Student: The target is the Gins51 C-terminal domain-containing protein from the Asgard group. Its sequence is: MARTDQYKQIYQLWKNERRTTTLLEVKSSVFSTIRQLMTTLEKDLDKIDPQDKVSARVIKERISRLDRILHDLTKIRTHKIIHAIFTNTLNKKGLAAEELDLVNSLEKIFDEHNKRSILGEVTKSFLPETQQKGGITQEKQATDFMTVRILEDLPEIVDAASNGGEVRSFGPFKKEDIVKLPLRYAKTLIMKNAADRIDLPDL
The starting binder, a 73-residue minibinder, is: DYPYKYFTKEERKALLSITEYALENYDPDSPAVRALMYVSKVQLKLAGVPFPDEDMPSGEELQLFKDEIEANN

In silico complex, binder last:
């Protein structure tokens, strides 16, 4: 049987994952394969002659070490997955099936947070007053605008604190777009190095 | 170690911000929030911030695994 070869292959997989800073591609079944080997070794342990204590101890130690590898491999890969989401470099083809479910949940959280981070507290100032008097010219305060050059592609930002079903959005913006934004949004983008102020005659 | 040293200072700040958001808006026991908490702990330890729990693998565990492989061929 190739159980010793399977054990060595799993060890090499884990060692390779620890040696690199990038996420290695794995088969979707990698974790289930490790668990199946552990189950197979548990059955082998049950078949060992009770007087052969050396063989029993070797098998027990292999099961224990596979469990440690399974947990360590999971932790290392989770770390790399989260970093790859941050840097938009994740290759979903190289994920285990269990990891794909995790990634879908993480991407939802990241997208929600990124939308709030771009909008900041200016979005809140637009929302709290559903009683907005039709006669108040929002133009007075909204005319505090700044013209900026967008330095990186920015996603459409939807106001998550919608009031009464009203939805306000900005973007999407592309790198090098010249846009006129409310002053608070513009300052936020400039502070995050996502935009540069452009001097214009009417400034 | 190599697998834990690739977040920049700015990325760590964003990670902690996202982790805080997740804790406020999601079940803290969900797999996604637990993963964010774990990675945040690792990155804070790598940055030298004091942290009471140790989640990083020990060099002793690695050596024991290597020794077992050599002994069993």
């Amino acid at each position: 049987m190739a159980r010793t070869d399977q054990y060595k292959q799993i060890y090499q997989l884990w060692k390779n994952e620890r040696r690199t800073t990038t996420l290695l591609e794995v088969k979707s079944s990698v974790f289930s394969t490790i668990r199946q080997l552990m189950t197979t070794l548990e059955k082998d342990l049950d078949k060992i002659d009770p007087q052969d204590k050396v063989s029993a101890r070797v098998i027990k130690e292999r099961i224990s070490r596979l469990d440690r590898i399974l947990h360590d491999l999971t932790k290392i890969r989770t770390h790399k997955i989260i970093h790859a989401i941050f840097t938009n470099t994740l290759n979903k083809k190289g994920l285990a099936a269990e990891e794909l479910d995790l990634v879908n949940s993480l991407e939802k959280i990241f997208d929600e947070h990124n939308k709030r981070s771009i909008l900041g507290e200016v979005t809140k100032s637009f929302l709290p007053e559903t009683q907005q008097k039709g006669g108040i010219t929002q133009e007075k305060q909204a005319t505090d605008f700044m013209t900026v050059r967008i330095l990186e592609d920015l996603p459409e930002i939807v106001d998550a604190a919608s009031n009464g079903g009203e939805v306000r959005s900005f973007g999407p913006f592309k790198k090098e777009d010249i846009v006129k934004l409310p002053l608070r949004y513009a300052k936020t983008l400039i502070m995050k190095n996502a935009a540069d102020r452009i001097d214009l005659p009417d400034l | 170690d190599y697998p834990y040293k690739y977040f920049t200072k700015e990325e760590r700040k964003a990670l902690l911000s996202i982790t805080e958001y997740a804790l406020e808006n999601y079940d803290p026991d969900s797999p996604a929030v637990r993963a964010l908490m774990y990675v945040s702990k690792v990155q804070l330890k790598l940055a030298g911030v004091p942290f009471p729990d140790e989640d990083m693998p020990s060099g002793e565990e690695l050596q024991l695994f290597k020794d077992e492989i050599e002994a069993n061929n």
Where does the binder sit?

Tutor: Mostly on two target helices, one running from Asp72 to Thr87 and the other from Leu102 to Arg116, plus a patch around Arg18 to Thr21. These surfaces mix greasy residues such as Ile76, Phe86 and Ile109 with polar or charged ones such as His79, His83 and Glu112. The binder meets them with its first loop and its first two helices, while its third helix lies near target residues such as Trp14 and Arg65. All of this is computed, not measured: a model predicts each interface and scores the binding changes from it.

Student: The first mutant has tyrosine in place of Pro57, in a loop, and glutamine in place of Asn73, at the chain's end. How does it fare?

Tutor: Predicted binding is about the same, so the start remains the running best. Pro57 packs against the target's Asp72; Tyr57 only grazes Arg18. Residue 73 has no firm contact either way. The pose shifts, and binder residues Lys5 and Leu64 pick up new contacts, which may offset the loss.

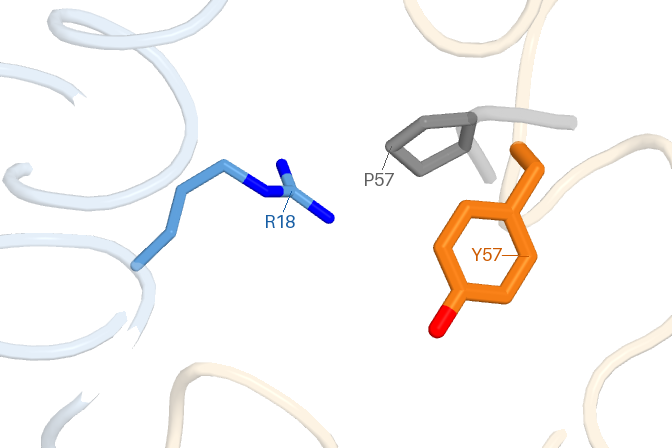
Close-up of tyrosine in place of Pro57, with the old side chain gray, the new one orange and the target's Arg18 blue; the old binder is laid onto the new pose. Each close-up shows one of several predicted models, with close polar atoms joined by dashes; the description keeps to bonds found in a majority of the models.

Student: Next, asparagine replaces Tyr6 in the first loop, and leucine replaces Phe65 on the third helix. Better or worse?

Tutor: This mutant is predicted to bind worse, and the start stays the running best. Tyr6 packs on the target's Thr21 and His83, and its backbone hydrogen-bonds to His83; Asn6 holds nothing steadily. Leu65 still touches target residues Trp14 and Arg65 but loses Tyr11 and Ile69. Both substitutions remove an aromatic ring, a plausible cause, though the two effects can't be separated.

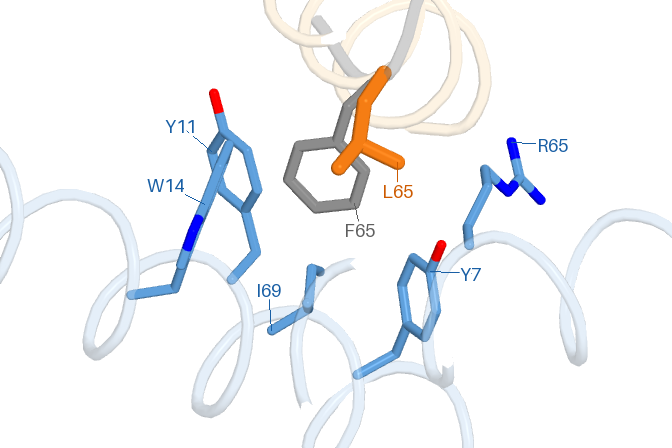
Close-up of leucine in place of Phe65, with the target's Tyr7, Tyr11, Trp14, Arg65 and Ile69.

Student: What about glutamine in place of Asp1, the first residue, close to the target's Arg18?

Tutor: It comes out ahead in the prediction and becomes the running best. The local contacts don't explain why, since both side chains only brush Arg18. The gains appear elsewhere: the binder's Lys41 now packs on the target's Glu176, and Leu44 and Phe51 pack on Ile178.

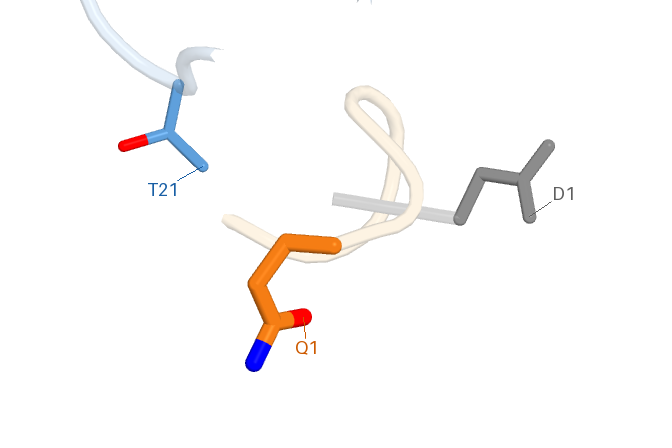
Close-up of glutamine in place of Asp1, with the target's Thr21; the old binder is laid onto the new pose.

Student: On that new running best, leucine replaces Glu68 on the third helix, where the glutamate faces the target's Arg65. Does it help?

Tutor: No, it is predicted to destabilize the complex, so it isn't kept. Glu68 forms a salt bridge with Arg65, and Leu68 has no steady contact. An uncharged side chain can't pair with arginine, which probably accounts for part of the loss. Contacts made by the binder's Leu44, Pro57 and Leu62 also disappear.

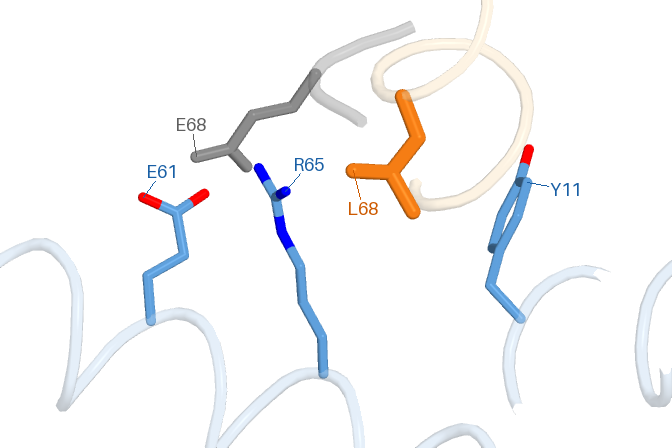
Close-up of leucine in place of Glu68, with the target's Tyr11, Glu61 and Arg65.

Student: Now arginine in place of Tyr4, a first-loop residue lying against the target's Ile76 and His79?

Tutor: Predicted binding is much weaker, and the running best stands. Arg4 keeps neither contact, and packing by the binder's Leu44, Phe51 and Phe65 is lost too. A charged, non-aromatic side chain is likely a poor substitute for tyrosine beside isoleucine and histidine.

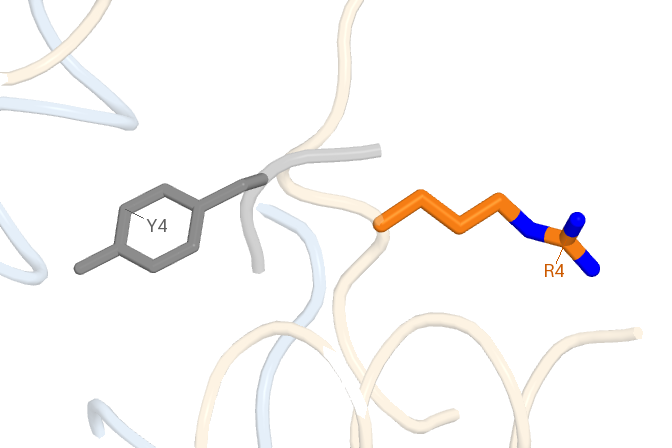
Close-up of arginine in place of Tyr4, the old binder laid onto the new pose; no target residue is close enough to be drawn.

Student: The following mutant pairs valine in place of Leu16, on the first helix, with asparagine in place of Tyr26, in the loop after it. What happens?

Tutor: It falls far behind in the prediction and is dropped. Tyr26 packs on the target's Ile109 and hydrogen-bonds to Glu112; Asn26 keeps the packing but not the hydrogen bond. Residue 16 makes only slight contact in either form. The missing hydrogen bond may matter, but the pose also moves, and binder residues Glu20, Met37 and Lys41 lose their contacts, so neither substitution can be blamed alone.

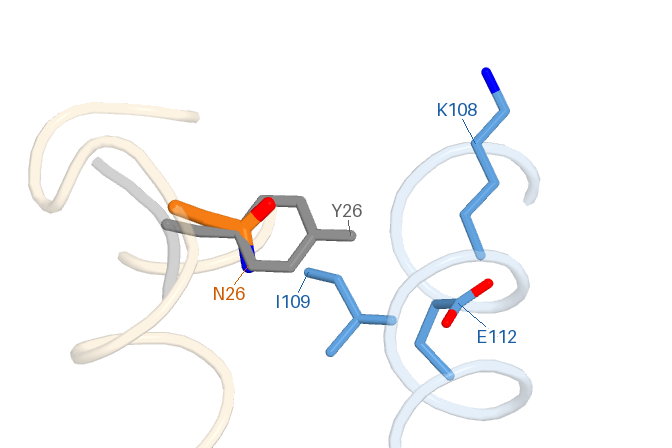
Close-up of asparagine in place of Tyr26, with the target's Lys108, Ile109 and Glu112.

Student: Then tryptophan replaces Gln1, and leucine replaces Gln43 on the second helix, where the glutamine hydrogen-bonds to the target's His79.

Tutor: That pair is predicted to bind far worse, leaving the running best unchanged. Trp1 does gain packing on His79, but Leu43 loses both the hydrogen bond and the packing there. Leucine's side chain can't hydrogen-bond, which may be part of the problem. With two substitutions made together, the cause stays open.

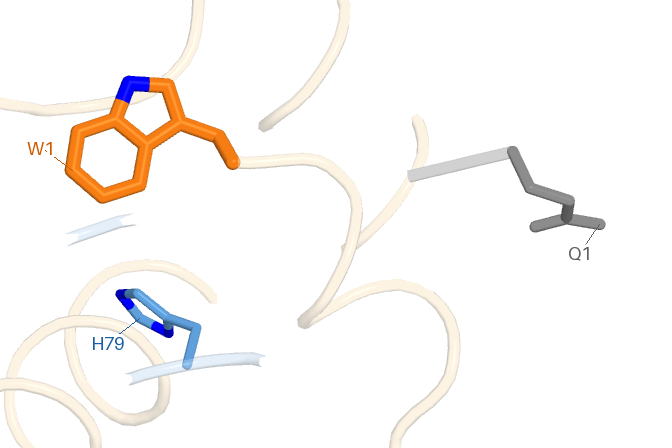
Close-up of tryptophan in place of Gln1, with the target's His79; the old binder is laid onto the new pose.

Student: Two helix positions change next: tyrosine for Glu11, which hydrogen-bonds to the target's His83, and glutamine for Val39, which packs on Thr78, His79 and Ile82.

Tutor: The complex is predicted to be strongly destabilized, and the mutant is set aside. The model settles on no reliable pose, so the new contacts can't be read. Polar glutamine is probably less at home than valine against Ile82, but the share due to Tyr11 is unknown.

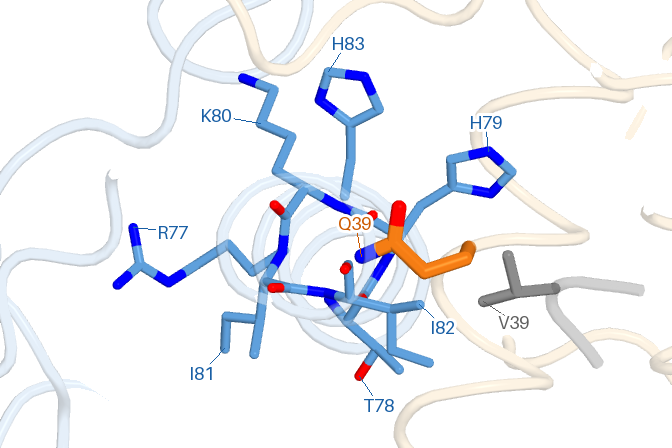
Close-up of glutamine in place of Val39, with target residues Arg77 to His83; the variant is laid onto the earlier design's pose.

Student: Does isoleucine in place of Arg12, on the first helix, change anything?

Tutor: Hardly: the prediction puts it level with the running best, which stays. Arg12 merely skims the target's Leu203, and Ile12 has no steady contact. There was little here to lose, although the binder's Lys41 does let go of Glu176.

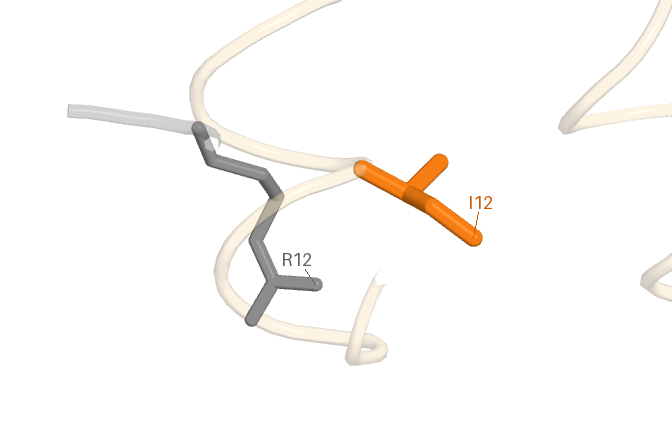
Close-up of isoleucine in place of Arg12, the old binder laid onto the new pose; no target residue is close enough to be drawn.

Student: Position 39 comes up again, this time with asparagine for Val39, alongside alanine for Lys9 on the first helix.

Tutor: Predicted binding is far weaker, so the running best holds. Asn39 gains a hydrogen bond to the target's His79 and still packs on His79 and Ile82, but it loses Thr78. Swapping a greasy side chain for a polar one beside Ile82 may cost more than the hydrogen bond returns. Lys9 had only light contact with Asp202 and Leu203, yet its removal could contribute.

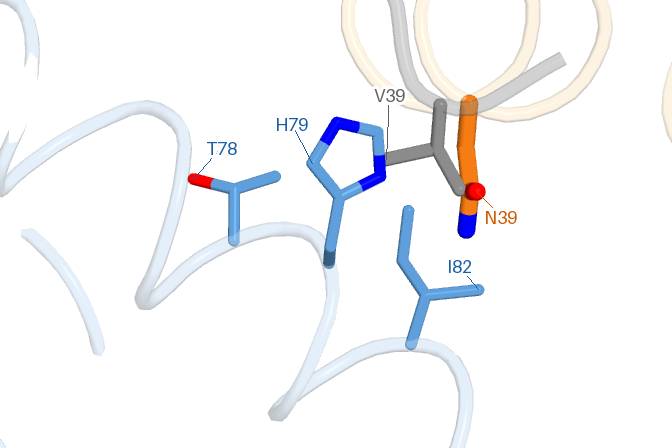
Close-up of asparagine in place of Val39, with the target's Thr78, His79 and Ile82.

Student: How about lysine in place of Pro52, a loop residue packed on the target's Glu176?

Tutor: It comes out behind in the prediction and isn't adopted. Lys52 ends up near the target's Lys175, and two positive charges repel, a likely part of the cost. Contacts from the binder's Tyr21, Pro57 and Phe65 are lost as well.

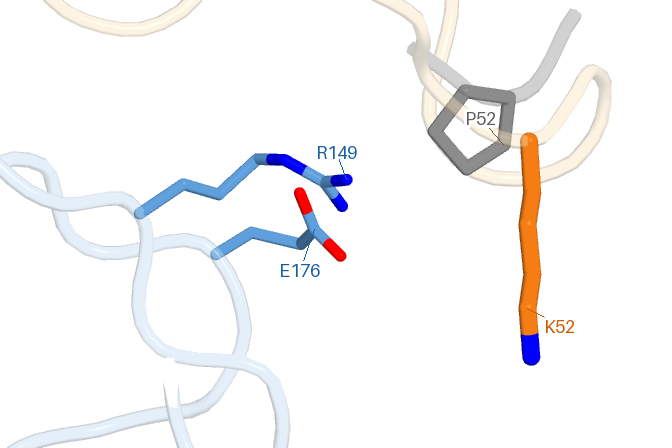
Close-up of lysine in place of Pro52, with the target's Arg149 and Glu176.

Student: Lys9 returns, now replaced by glutamate on its own. It lies near the target's Asp202 and Leu203.

Tutor: This one is predicted to bind worse, and the running best carries on. Glu9 finds no steady contact. Reversing the charge close to Asp202 would turn attraction into repulsion, a reasonable explanation. The pose also shifts, costing contacts at the binder's Glu20, Met37 and Lys41.

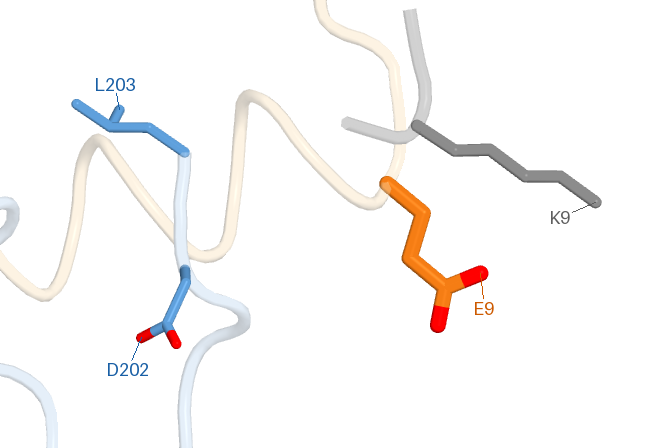
Close-up of glutamate in place of Lys9, with the target's Asp202 and Leu203.

Student: Glu11 is also revisited, with glutamine there and valine in place of Ser58, at the start of the third helix. Where does that land?

Tutor: It is predicted to stabilize the complex, and both substitutions join Gln1 in the new running best. Gln11 gives up the hydrogen bond to the target's His83 and packs on Phe86 instead. Residue 58 touches nothing steadily before or after. As the pose shifts, the binder's Tyr2 packs on Arg19 and Thr20, and its side chain hydrogen-bonds to Arg19's backbone. Those gains may explain the result, but credit can't be divided between the two substitutions.

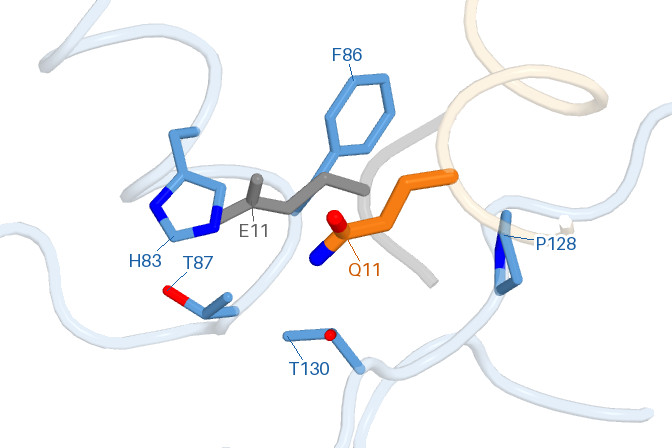
Close-up of glutamine in place of Glu11, with the target's His83, Phe86, Thr87, Pro128 and Thr130; the old binder is laid onto the new pose.

Student: From this running best, phenylalanine replaces Ala14, a first-helix residue packed on the target's Phe86. Could a ring there help?

Tutor: The prediction says it binds much worse, so Ala14 stays. No dependable pose emerges, and the contacts can't be compared. Phenylalanine is far bulkier than alanine, so crowding is the likely trouble.

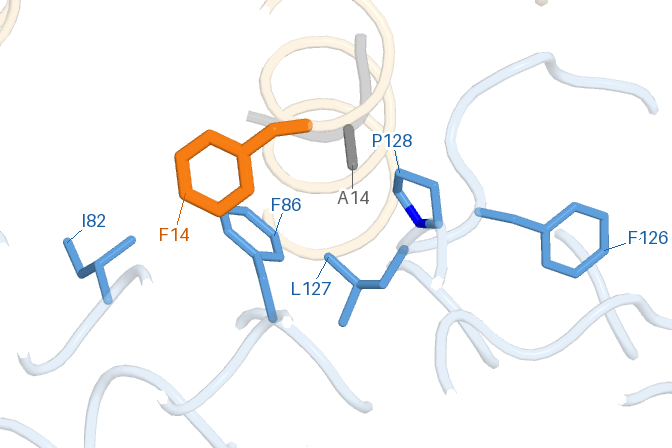
Close-up of phenylalanine in place of Ala14, with the target's Ile82, Phe86, Phe126, Leu127 and Pro128; the variant is laid onto the earlier design's pose.

Student: And tyrosine in place of Glu61, on the third helix?

Tutor: Predicted binding is essentially unchanged, and the running best remains. Neither side chain has a steady contact with the target, which fits the flat result even though the pose moves.

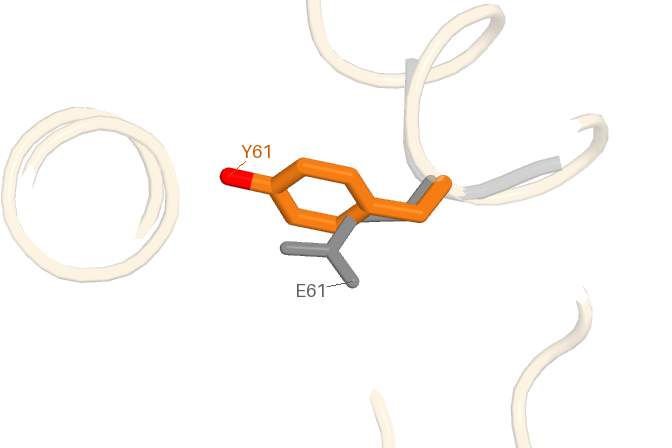
Close-up of tyrosine in place of Glu61, the old binder laid onto the new pose; no target residue is close enough to be drawn.

Student: Back to Ala14, with glutamine this time: larger than alanine, but polar and flexible.

Tutor: It scores about even in the prediction, so the running best isn't replaced. Gln14 still packs on the target's Phe86. The shifted pose trades contacts: the binder's Leu16, Glu20 and Leu36 gain some, while Tyr2 loses its hold on Arg19 and Thr20.

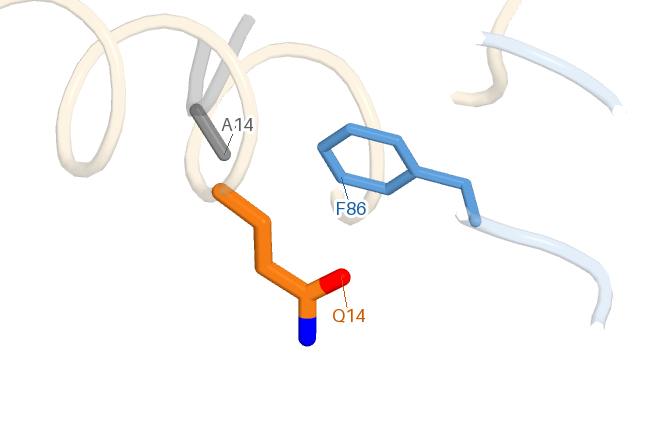
Close-up of glutamine in place of Ala14, with the target's Phe86; the old binder is laid onto the new pose.

Student: Phenylalanine for Ala14 is tried again, now with serine in place of Asp53, a loop residue without steady contact.

Tutor: Again the complex is predicted to be strongly destabilized, and the mutant is rejected. There is no trustworthy pose to read. Phe14 alone already does this, so its bulk is the likelier cause, and Ser53 offers no visible rescue.

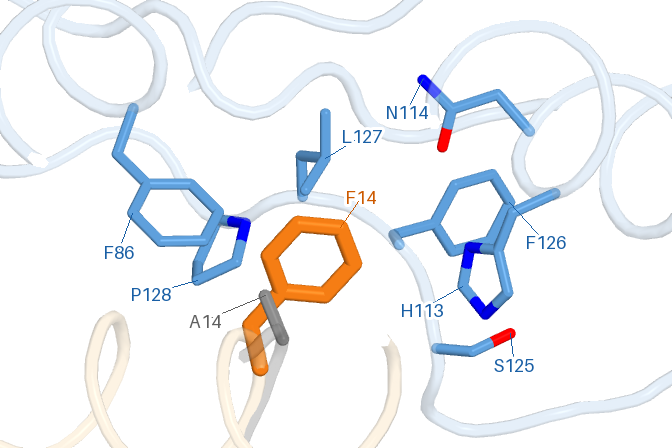
Close-up of phenylalanine in place of Ala14, with the target's Phe86, His113, Asn114, Ser125, Phe126, Leu127 and Pro128; the variant is laid onto the earlier design's pose.

Student: Next, arginine replaces both Tyr21, on the first helix, and Ala32, on the second. Tyr21 packs on the target's Ile109, Glu112, His113 and Arg116 and hydrogen-bonds to Glu112; Ala32 packs on Leu106.

Tutor: This mutant lands far behind in the prediction, and the running best is kept. The pose is again unreliable. Placing positive charge near Arg116 and against greasy Leu106 is a plausible fault, but the two arginines can't be judged separately.

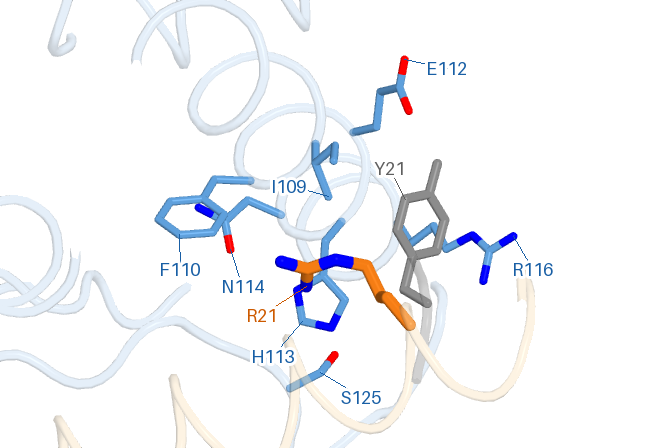
Close-up of arginine in place of Tyr21, with the target's Ile109, Phe110, Glu112, His113, Asn114, Arg116 and Ser125; the variant is laid onto the earlier design's pose.

Student: So which design finishes best?

Tutor: The one carrying Gln1, Gln11 and Val58, which is predicted to bind better than the start. Its sequence is: QYPYKYFTKEQRKALLSITEYALENYDPDSPAVRALMYVSKVQLKLAGVPFPDEDMPVGEELQLFKDEIEANN

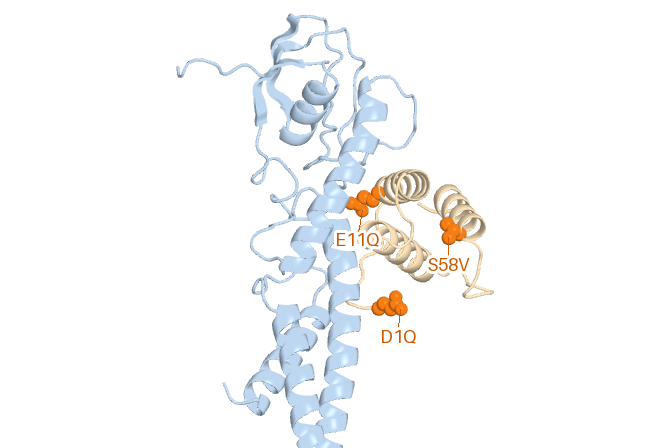
The whole final complex, with the target pale blue, the binder pale orange and the side chains that differ from the start as orange spheres.

Student: What does this target want from a binder?

Tutor: The predictions favor an aromatic residue at 4, against Ile76 and His79; arginine there does badly. They also favor keeping Tyr21 and Tyr26, which combine packing on Ile109 with a hydrogen bond to Glu112, though each was changed only alongside another residue. Position 39 appears to want a greasy side chain facing Ile82: both polar replacements fare far worse, each with a partner substitution. Position 14, against Phe86, accepts alanine or glutamine but not bulky phenylalanine.

Charge should complement its surroundings. Glutamate at 68 suits Arg65, while lysine at 52 and glutamate at 9 each sit near a like charge and are predicted to weaken binding. Glutamine is favored at 1, and at 11 it does well together with Val58, so the hydrogen bond from Glu11 to His83 seems dispensable. Positions 12 and 61 tolerate change, having little contact to lose. Above all, avoid putting bulk or charge into the packed helix faces, and remember that whether any of these designs really binds is still unknown.